Designing a nanobody against a Burkholderiaceae nucleotidyltransferase domain-containing protein

This site on a nucleotidyltransferase domain-containing protein from Burkholderiaceae poses a mixed chemical problem. Aromatic and other nonpolar side chains lie among charged groups and exposed backbone, so a binder has to cover greasy surface while replacing the hydrogen bonds that polar atoms would otherwise make with water. Every structure and every effect on binding described here is computed, not measured.

Target: MLKTFGFSEILHDALTPLASEIRLAFVYGSVAQNRDHAGSDVDLMIISDTLTYGQIMAALQPAEQALARPIQVTHYTIKEFLERKQQKHHFIAEVLHHPKLMIIGTEDDIDHTR

Starting nanobody: QVQLAETGGGLVQPGGARTLSCAASESVSSFYAMGWYRQAPGKPRELVAEIRKSGKLTYGDSLKGRFTISRDNAANTVNLQMNNLAPEDTALYYCNAQERRGDIQYGYWGQGTQVTVSS

In silico complex, binder last:
Amino acid sequence: MLKTFGFSEILHDALTPLASEIRLAFVYGSVAQNRDHAGSDVDLMIISDTLTYGQIMAALQPAEQALARPIQVTHYTIKEFLERKQQKHHFIAEVLHHPKLMIIGTEDDIDHTR
Amino acid sequence: QVQLAETGGGLVQPGGARTLSCAASESVSSFYAMGWYRQAPGKPRELVAEIRKSGKLTYGDSLKGRFTISRDNAANTVNLQMNNLAPEDTALYYCNAQERRGDIQYGYWGQGTQVTVSS
């Protein structure tokens, strides 16, 4: 769909300068499930051991402007992400059970992150 | 809503020094992190310095120890001391504050203060 296609390209372009430091980046929530409305936040998960939340926010500012929507970032280190997966943490379990729009990495990478 | 106000910008000669200050509408010690970012024309916004609630400091790679971030709880500010300024430091400098509520993270920006280093 044009909305989904445009989201992926805009987000990918904004994250390109940081891509070598990002293990995984994907959209989840209502946008990924194609049930968002014009005012909905874009929910984005970023897995990285080297980037700070602030660096990610700074990189995404052009994407927020282009999409005219807030981007809600959830940032984990690889260790934090794996711990929540292993413990079946409610938030992570819900995110992983529903459709995702992969921006950096693949769904296979999610299943095989160690 | 969190409000951040930057002060201290202006024109500076090469080799000069300047202190930027960020006042917050909430206690500066209550945020998960506060920091300074900068954006030169045509360039992405980049980290200058960040101080976490714990006191952990992070500096951007390009600064070579010329900049120091500190938190002043009494004044309720987060300050950036900039030394040995060069024309490459010319940018709009933004204050940033970050909150965490469980796994949910929030970020806030000020309007920015311009630092211009004359050639």

Residues are numbered sequentially along each chain, not by an antibody convention. At the start, the binder's framework residues Tyr37, Arg45, Leu47 and Trp109 lie against the target helix carrying Gly54, Gln55, Met57 and Ala58. The binder's CDR3 loop reaches from target Tyr53 across to His89 and Phe91. Each trial is compared with the current lead, which is initially this starting design.

1. Does the Asp103Leu variant, in CDR3, represent an improvement in predicted binding? Result: No, a large regression. Binder Asp103 hydrogen-bonds to target Tyr76 and His89, forms a salt bridge with Arg84 and rests against Phe91. With leucine, the nanobody cannot be placed reliably. Leucine is similar in shape but offers neither charge nor hydrogen bonding, which probably explains the loss.

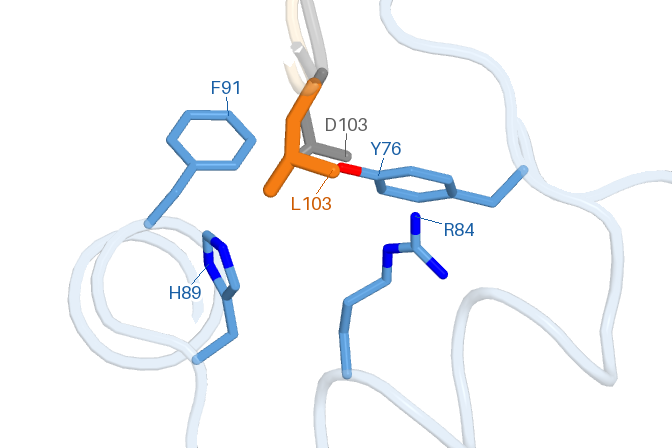
Asp103Leu, with the old side chain in gray, the new one in orange and target Tyr76, Arg84, His89 and Phe91 in blue. Each close-up shows one of several predicted models, with close polar atoms joined by dashes; some don't hold up in repeat predictions, and the text doesn't count them.

2. Do Lys56Arg in CDR2 and Tyr106Thr in CDR3 make this binder stickier? Result: No, it is predicted to be about equally sticky. Neither lysine nor arginine at binder position 56 keeps up a target contact. Binder Tyr106 grazes target Tyr53 and Gln72, and threonine grazes only Tyr53. Binder Tyr37 also loses its hydrogen bond to the target Gly54 backbone, at no evident net cost. Neither mutation is kept.

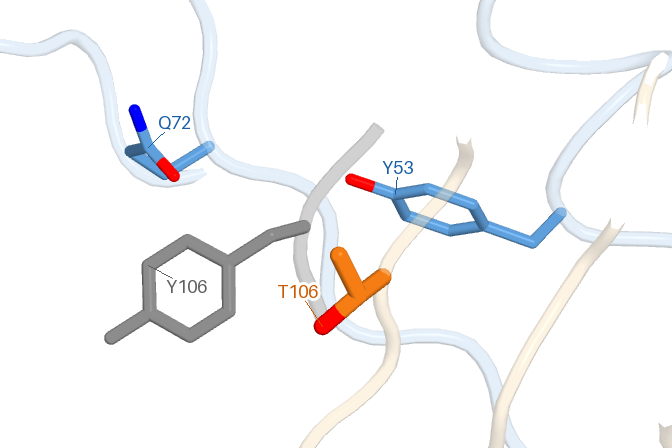
Tyr106Thr beside target Tyr53 and Gln72.

3. Does Asp103Trp improve binding to the target? Result: No, it makes predicted binding far worse. No dependable bound arrangement emerges. A large ring might seem a good partner for target Phe91, but it presumably cannot replace the acid's pairing with target Arg84, and it may crowd the site.

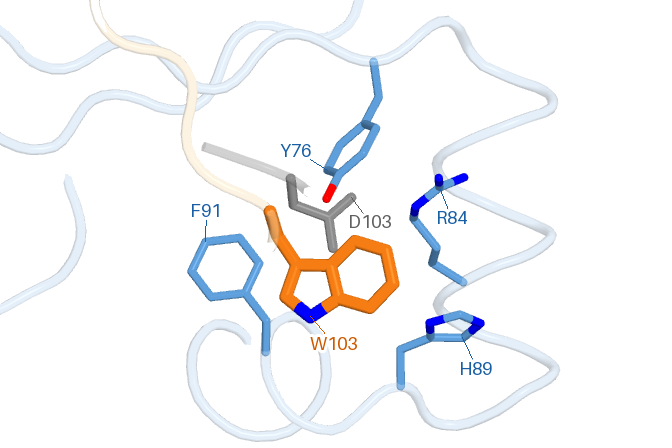
Asp103Trp with target Tyr76, Arg84, His89 and Phe91.

4. If Asp103Tyr is made, would you expect a stronger or weaker binder? Result: Much weaker, by prediction. Again the nanobody's placement is uncertain. Tyrosine can hydrogen-bond, but a neutral hydroxyl on a bulky ring appears to be a poor substitute for a carboxylate among target Tyr76, Arg84 and His89.

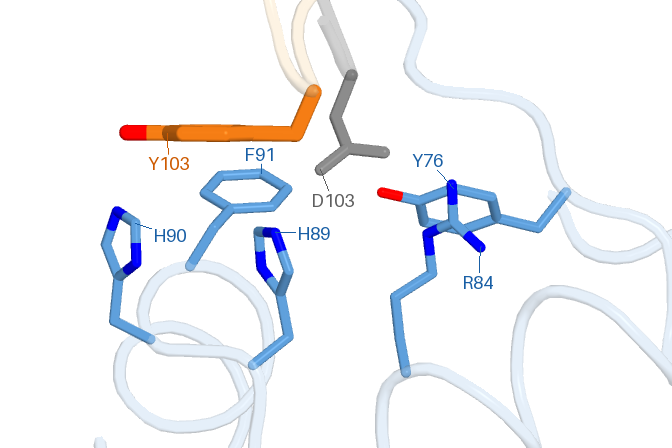
Asp103Tyr with target Tyr76, Arg84, His89, His90 and Phe91.

5. Does the variant with Asp103Gln and Gly107Pro, both in CDR3, represent an improvement? Result: No, a large regression in modelled binding. The complex is too uncertain to show new contacts. Glutamine removes the charge facing target Arg84, while proline restricts the backbone where binder Gly107 skims target Tyr53 and Met57. Either could be responsible. The starting design remains the current lead.

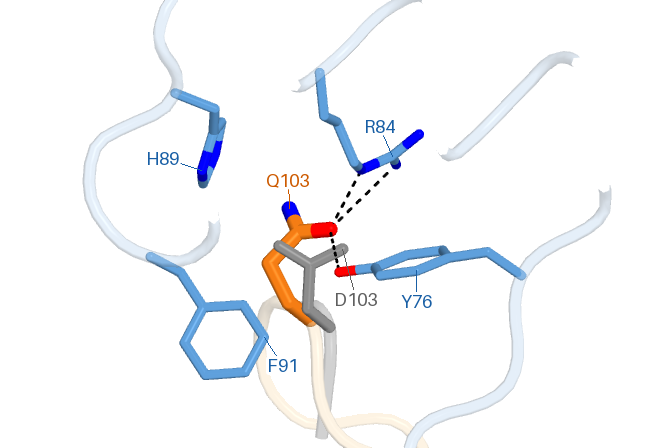
Asp103Gln near target Tyr76, Arg84, His89 and Phe91.

6. Do the CDR3 mutations Ile104Lys and Tyr106His make this binder stickier? Result: Yes, it is predicted to be stickier. Binder position 104 has no lasting target contact before or after, and His106 brushes target Tyr53 and Gln72 as tyrosine does. Nearby, binder Gln105 gains packing against target Thr74, while binder Asp103 loses its packing against target Tyr76. The loop may settle differently, but neither mutation can be credited alone. This variant becomes the current lead.

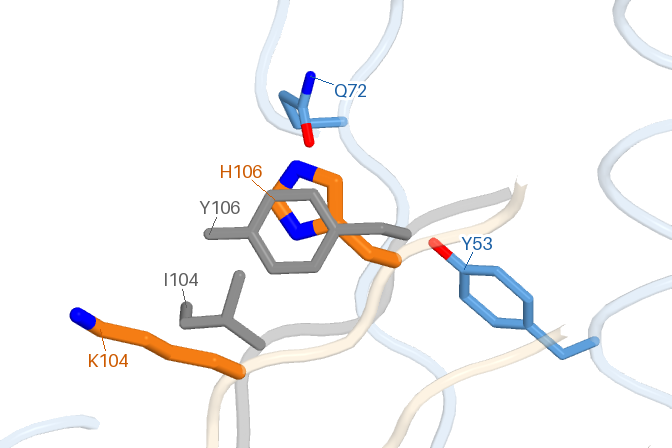
Tyr106His and Ile104Lys, with target Tyr53 and Gln72.

7. Do Glu50Pro in CDR2 and Gln105Ala in CDR3 improve binding? Result: No, they make computed binding far worse. Binder Gln105 lies against target Tyr53, Thr74 and His75, hydrogen-bonding to the His75 backbone and, through its own backbone, to Tyr53. Binder Glu50 only just reaches target Thr52. The variant has no trustworthy placement. Alanine is probably too short to do glutamine's job, but proline may also distort the binder, so the cause stays open.

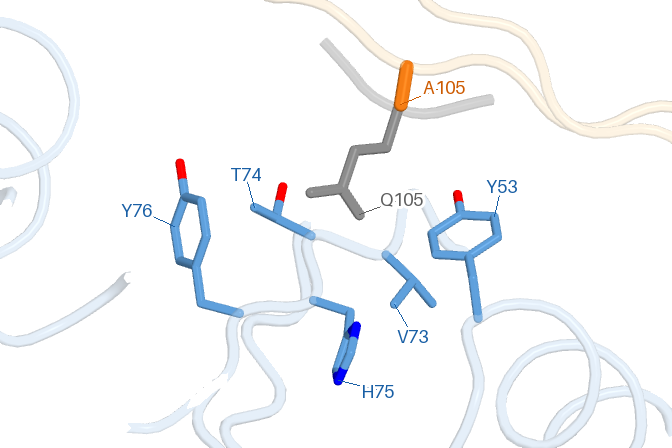
Gln105Ala laid onto the earlier design's pose, with target Tyr53, Thr74 and His75.

8. With Asp103Asn and Tyr108Asn in CDR3, would you expect a stronger or weaker binder? Result: Weaker, as modelled. Binder Asn103 still rests against target Phe91 but lacks the hydrogen bonds to Tyr76 and His89 and the salt bridge with Arg84. Binder position 108 loses its faint contact with target Met57, and binder Tyr37 trades contacts with target Gly54 and Ala58 for new ones with Thr52 and Gln55. Since asparagine is nearly aspartate's size, the missing charge is a likely cause, though Tyr108Asn may contribute.

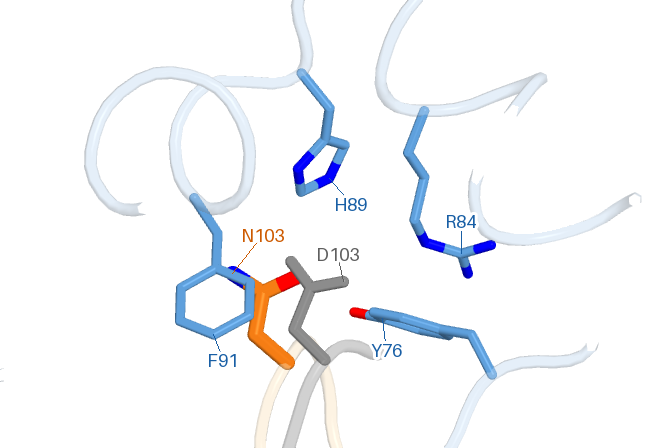
Asp103Asn among target Tyr76, Arg84, His89 and Phe91.

9. Does the Arg100Leu variant, in CDR3, represent an improvement in predicted binding? Result: No, a large regression. Binder Arg100 hydrogen-bonds to the target His75 backbone and forms a salt bridge with Glu80. With leucine, no clear binding mode is found. A purely nonpolar side chain may suit this polar spot, or the loop's shape, poorly, which need not mean that arginine's own bonds are essential. The current lead is still the design from trial 6.

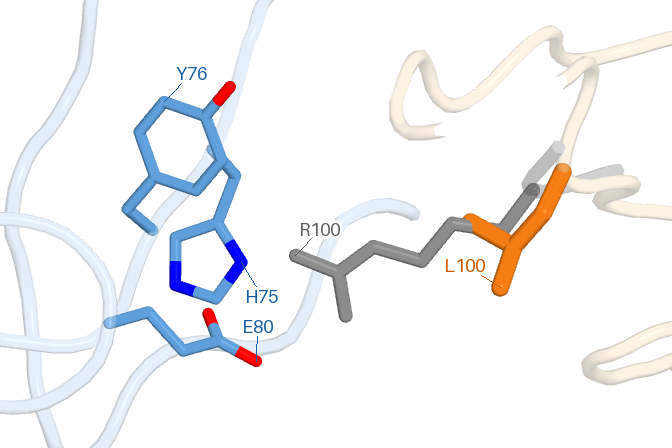
Arg100Leu laid onto the earlier design's pose, with target His75, Tyr76 and Glu80.

10. Do Arg101Tyr and His106Ser in CDR3 make this binder stickier? Result: Yes, stickier in the prediction. Neither residue at binder position 101 holds a target contact, and Ser106 retains only a light touch on target Tyr53. In the binder's framework, Tyr37 gains a hydrogen bond to target Thr52 and packing against Gln55, while losing its bond to the Gly54 backbone. The mutated residues' own contacts do not explain the gain. Both mutations join the current lead.

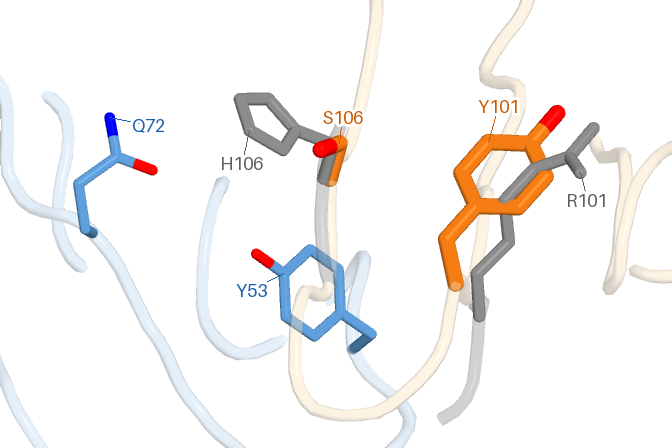
His106Ser and Arg101Tyr, with target Tyr53 and Gln72.

11. Does Gln98Glu in CDR3 improve binding? Result: Yes, predicted binding improves. Glutamine and glutamate alike sit against target Tyr53. Elsewhere, binder Tyr37 exchanges its hydrogen bond to the target Gln55 backbone for one to the Gly54 backbone, binder Leu47 meets target Thr52, and binder Trp109 stops packing against target Ala58. The mutation adds negative charge with little change in shape, so the benefit may be electrostatic, although no new salt bridge appears. Glu98 is carried forward.

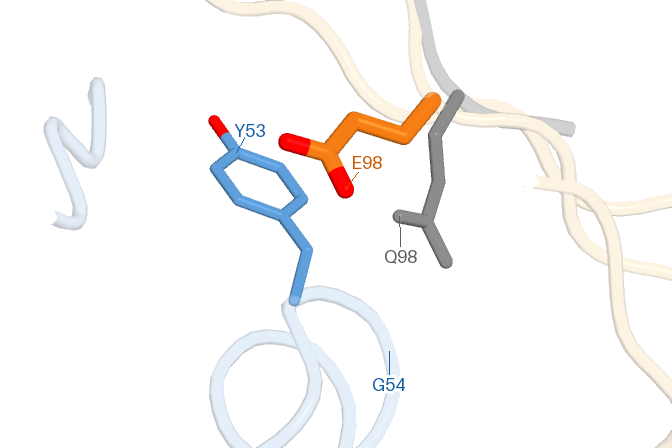
Gln98Glu beside target Tyr53 and Gly54.

12. If Arg100His is made, would you expect a stronger or weaker binder? Result: Neither; computed binding is comparable to before. Histidine gives up the hydrogen bond to the target His75 backbone and the salt bridge with Glu80, and finds no stable contact instead. Those bonds therefore look dispensable in this design. Set beside leucine, histidine may be tolerated because it remains polar. The current lead keeps Arg100.

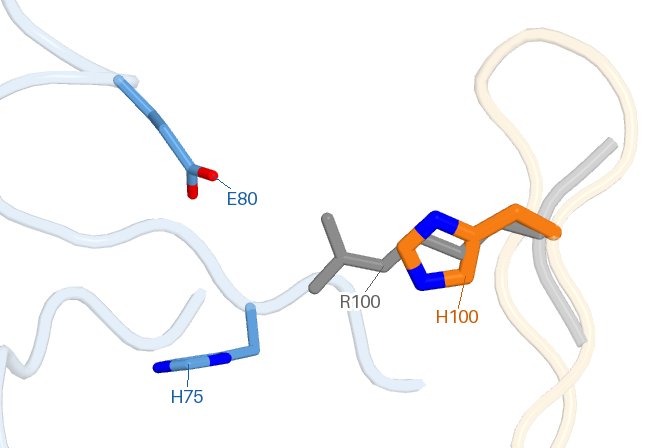
Arg100His with target His75 and Glu80.

13. Does the variant with Asp103Glu and Tyr108Phe represent an improvement? Result: No; predicted binding is neither better nor worse. In the current lead, binder Asp103 hydrogen-bonds to target His89 and leans on Phe91. Glutamate keeps these contacts, packs against His89, and restores the bond to target Tyr76 and the salt bridge with Arg84. Binder Phe108 grazes target Met57 as tyrosine does. Keeping the acid plausibly explains the tolerance, but the extra contacts bring no net gain, and neither mutation is kept.

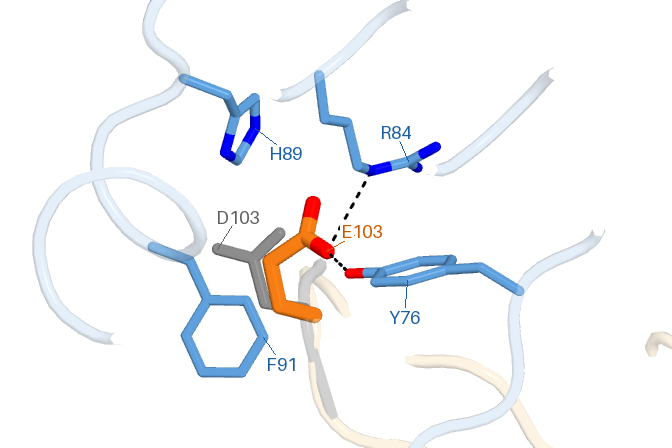
Asp103Glu with target Tyr76, Arg84, His89 and Phe91.

14. Do Tyr32Asn in CDR1 and Gln105Leu in CDR3 make this binder stickier? Result: No, it is predicted to be far less sticky. Binder Leu105 still lies against target Tyr53 and His75, but the hydrogen bonds to them and the packing against Thr74 disappear. Binder position 32 loses a marginal contact with target Glu80. The nanobody shifts: its Tyr37 moves from target Thr52 and Gly54 toward the Gln55 backbone and Ala58, its Leu47 leaves target Thr52, and its Gln39 bonds to target Gln61. Glutamine's hydrogen bonds may hold the loop in register, though Gln105Leu is not tested alone.

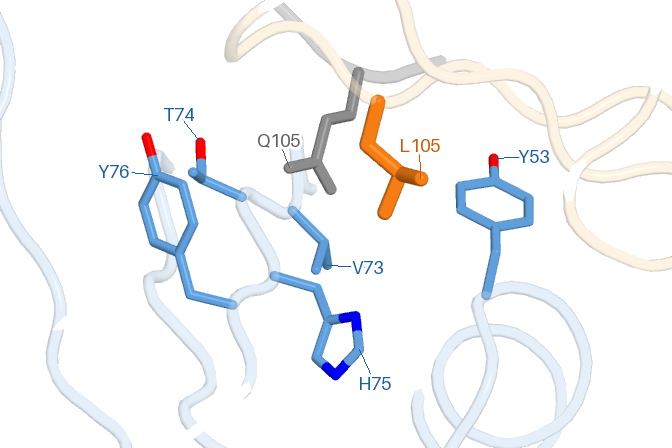
Gln105Leu with target Tyr53, Thr74 and His75.

15. Do Arg100Trp and Gly107Phe improve binding? Result: No, they make modelled binding far worse. The variant yields no credible complex. Tryptophan replaces the arginine that reaches target His75 and Glu80, and phenylalanine adds a ring where glycine passes close to target Tyr53 and Met57. Crowding at either position, or the loss of glycine's flexibility, could be the cause.

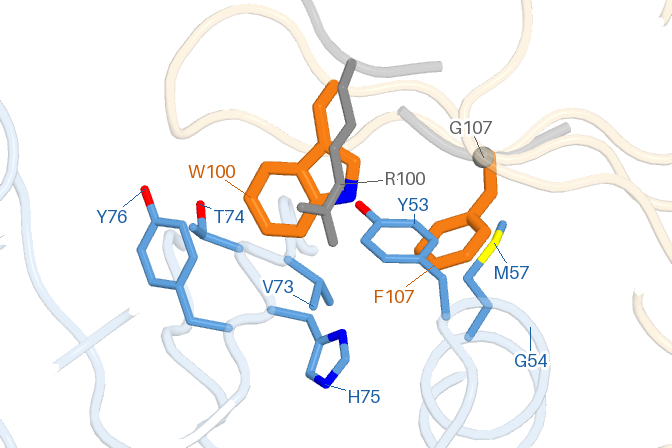
Arg100Trp and Gly107Phe laid onto the earlier design's pose, with target Tyr53, Gly54, Met57 and Val73 through Tyr76.

16. With Glu99Asp and Ser106Tyr in CDR3, would you expect a stronger or weaker binder? Result: Much weaker, by prediction. Binder position 99 has no persistent target contact with either acid, and Tyr106 loses serine's slight touch on target Tyr53. The nanobody moves, its Tyr37, Gln39 and Leu47 changing contacts as in trial 14. An altered loop shape is a possible cause. Tyrosine at 106 is compatible with the starting interface, so its bulk alone is not an established explanation.

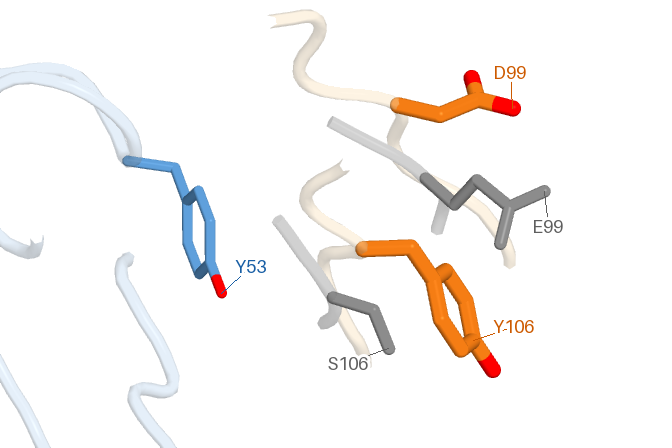
Ser106Tyr and Glu99Asp, with target Tyr53.

The best design overall is the one from trial 11. It differs from the start by Gln98Glu, Arg101Tyr, Ile104Lys and Tyr106Ser, and it is predicted to bind far better, with a confidently modelled interface.

Final nanobody: QVQLAETGGGLVQPGGARTLSCAASESVSSFYAMGWYRQAPGKPRELVAEIRKSGKLTYGDSLKGRFTISRDNAANTVNLQMNNLAPEDTALYYCNAEERYGDKQSGYWGQGTQVTVSS

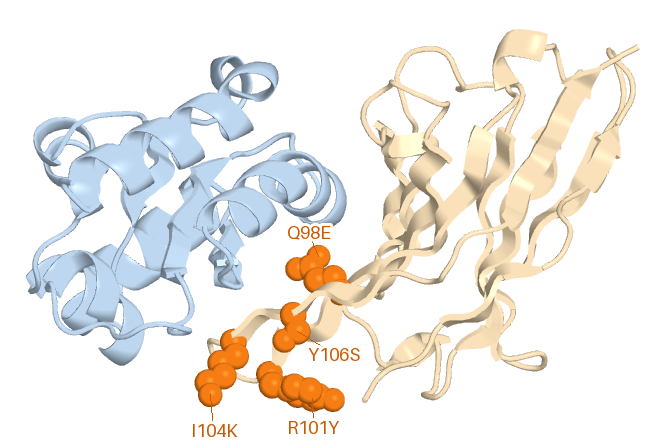
The whole final complex, with the target in pale blue, the binder in pale orange and the side chains that differ from the start as orange spheres.

The predictions favor a binder that covers target Thr52 and the adjoining helix with Tyr37, Arg45, Leu47, Glu50 and Trp109, although no trial tests these individually. In CDR3, they favor an acid, aspartate or glutamate, at 103 beside target Arg84, His89 and Phe91. They prefer glutamate to glutamine at binder position 98, against target Tyr53. Paired mutations also point to keeping binder Gln105, which both packs and hydrogen-bonds at target Tyr53 and His75. Binder position 100 fares equally well with the polar arginine or histidine.

Binder Tyr101, Lys104 and Ser106 accompany predicted gains while making little or no contact, so residues at the margins deserve attention too. The predictions disfavor leucine or large aromatic rings at binder position 103 and leucine at 100. With less certainty, because the mutations come in pairs, they also argue against neutral amides at 103, nonpolar replacements at 105, tryptophan at 100, proline at 50, proline or phenylalanine in place of Gly107, and Asp99 combined with Tyr106.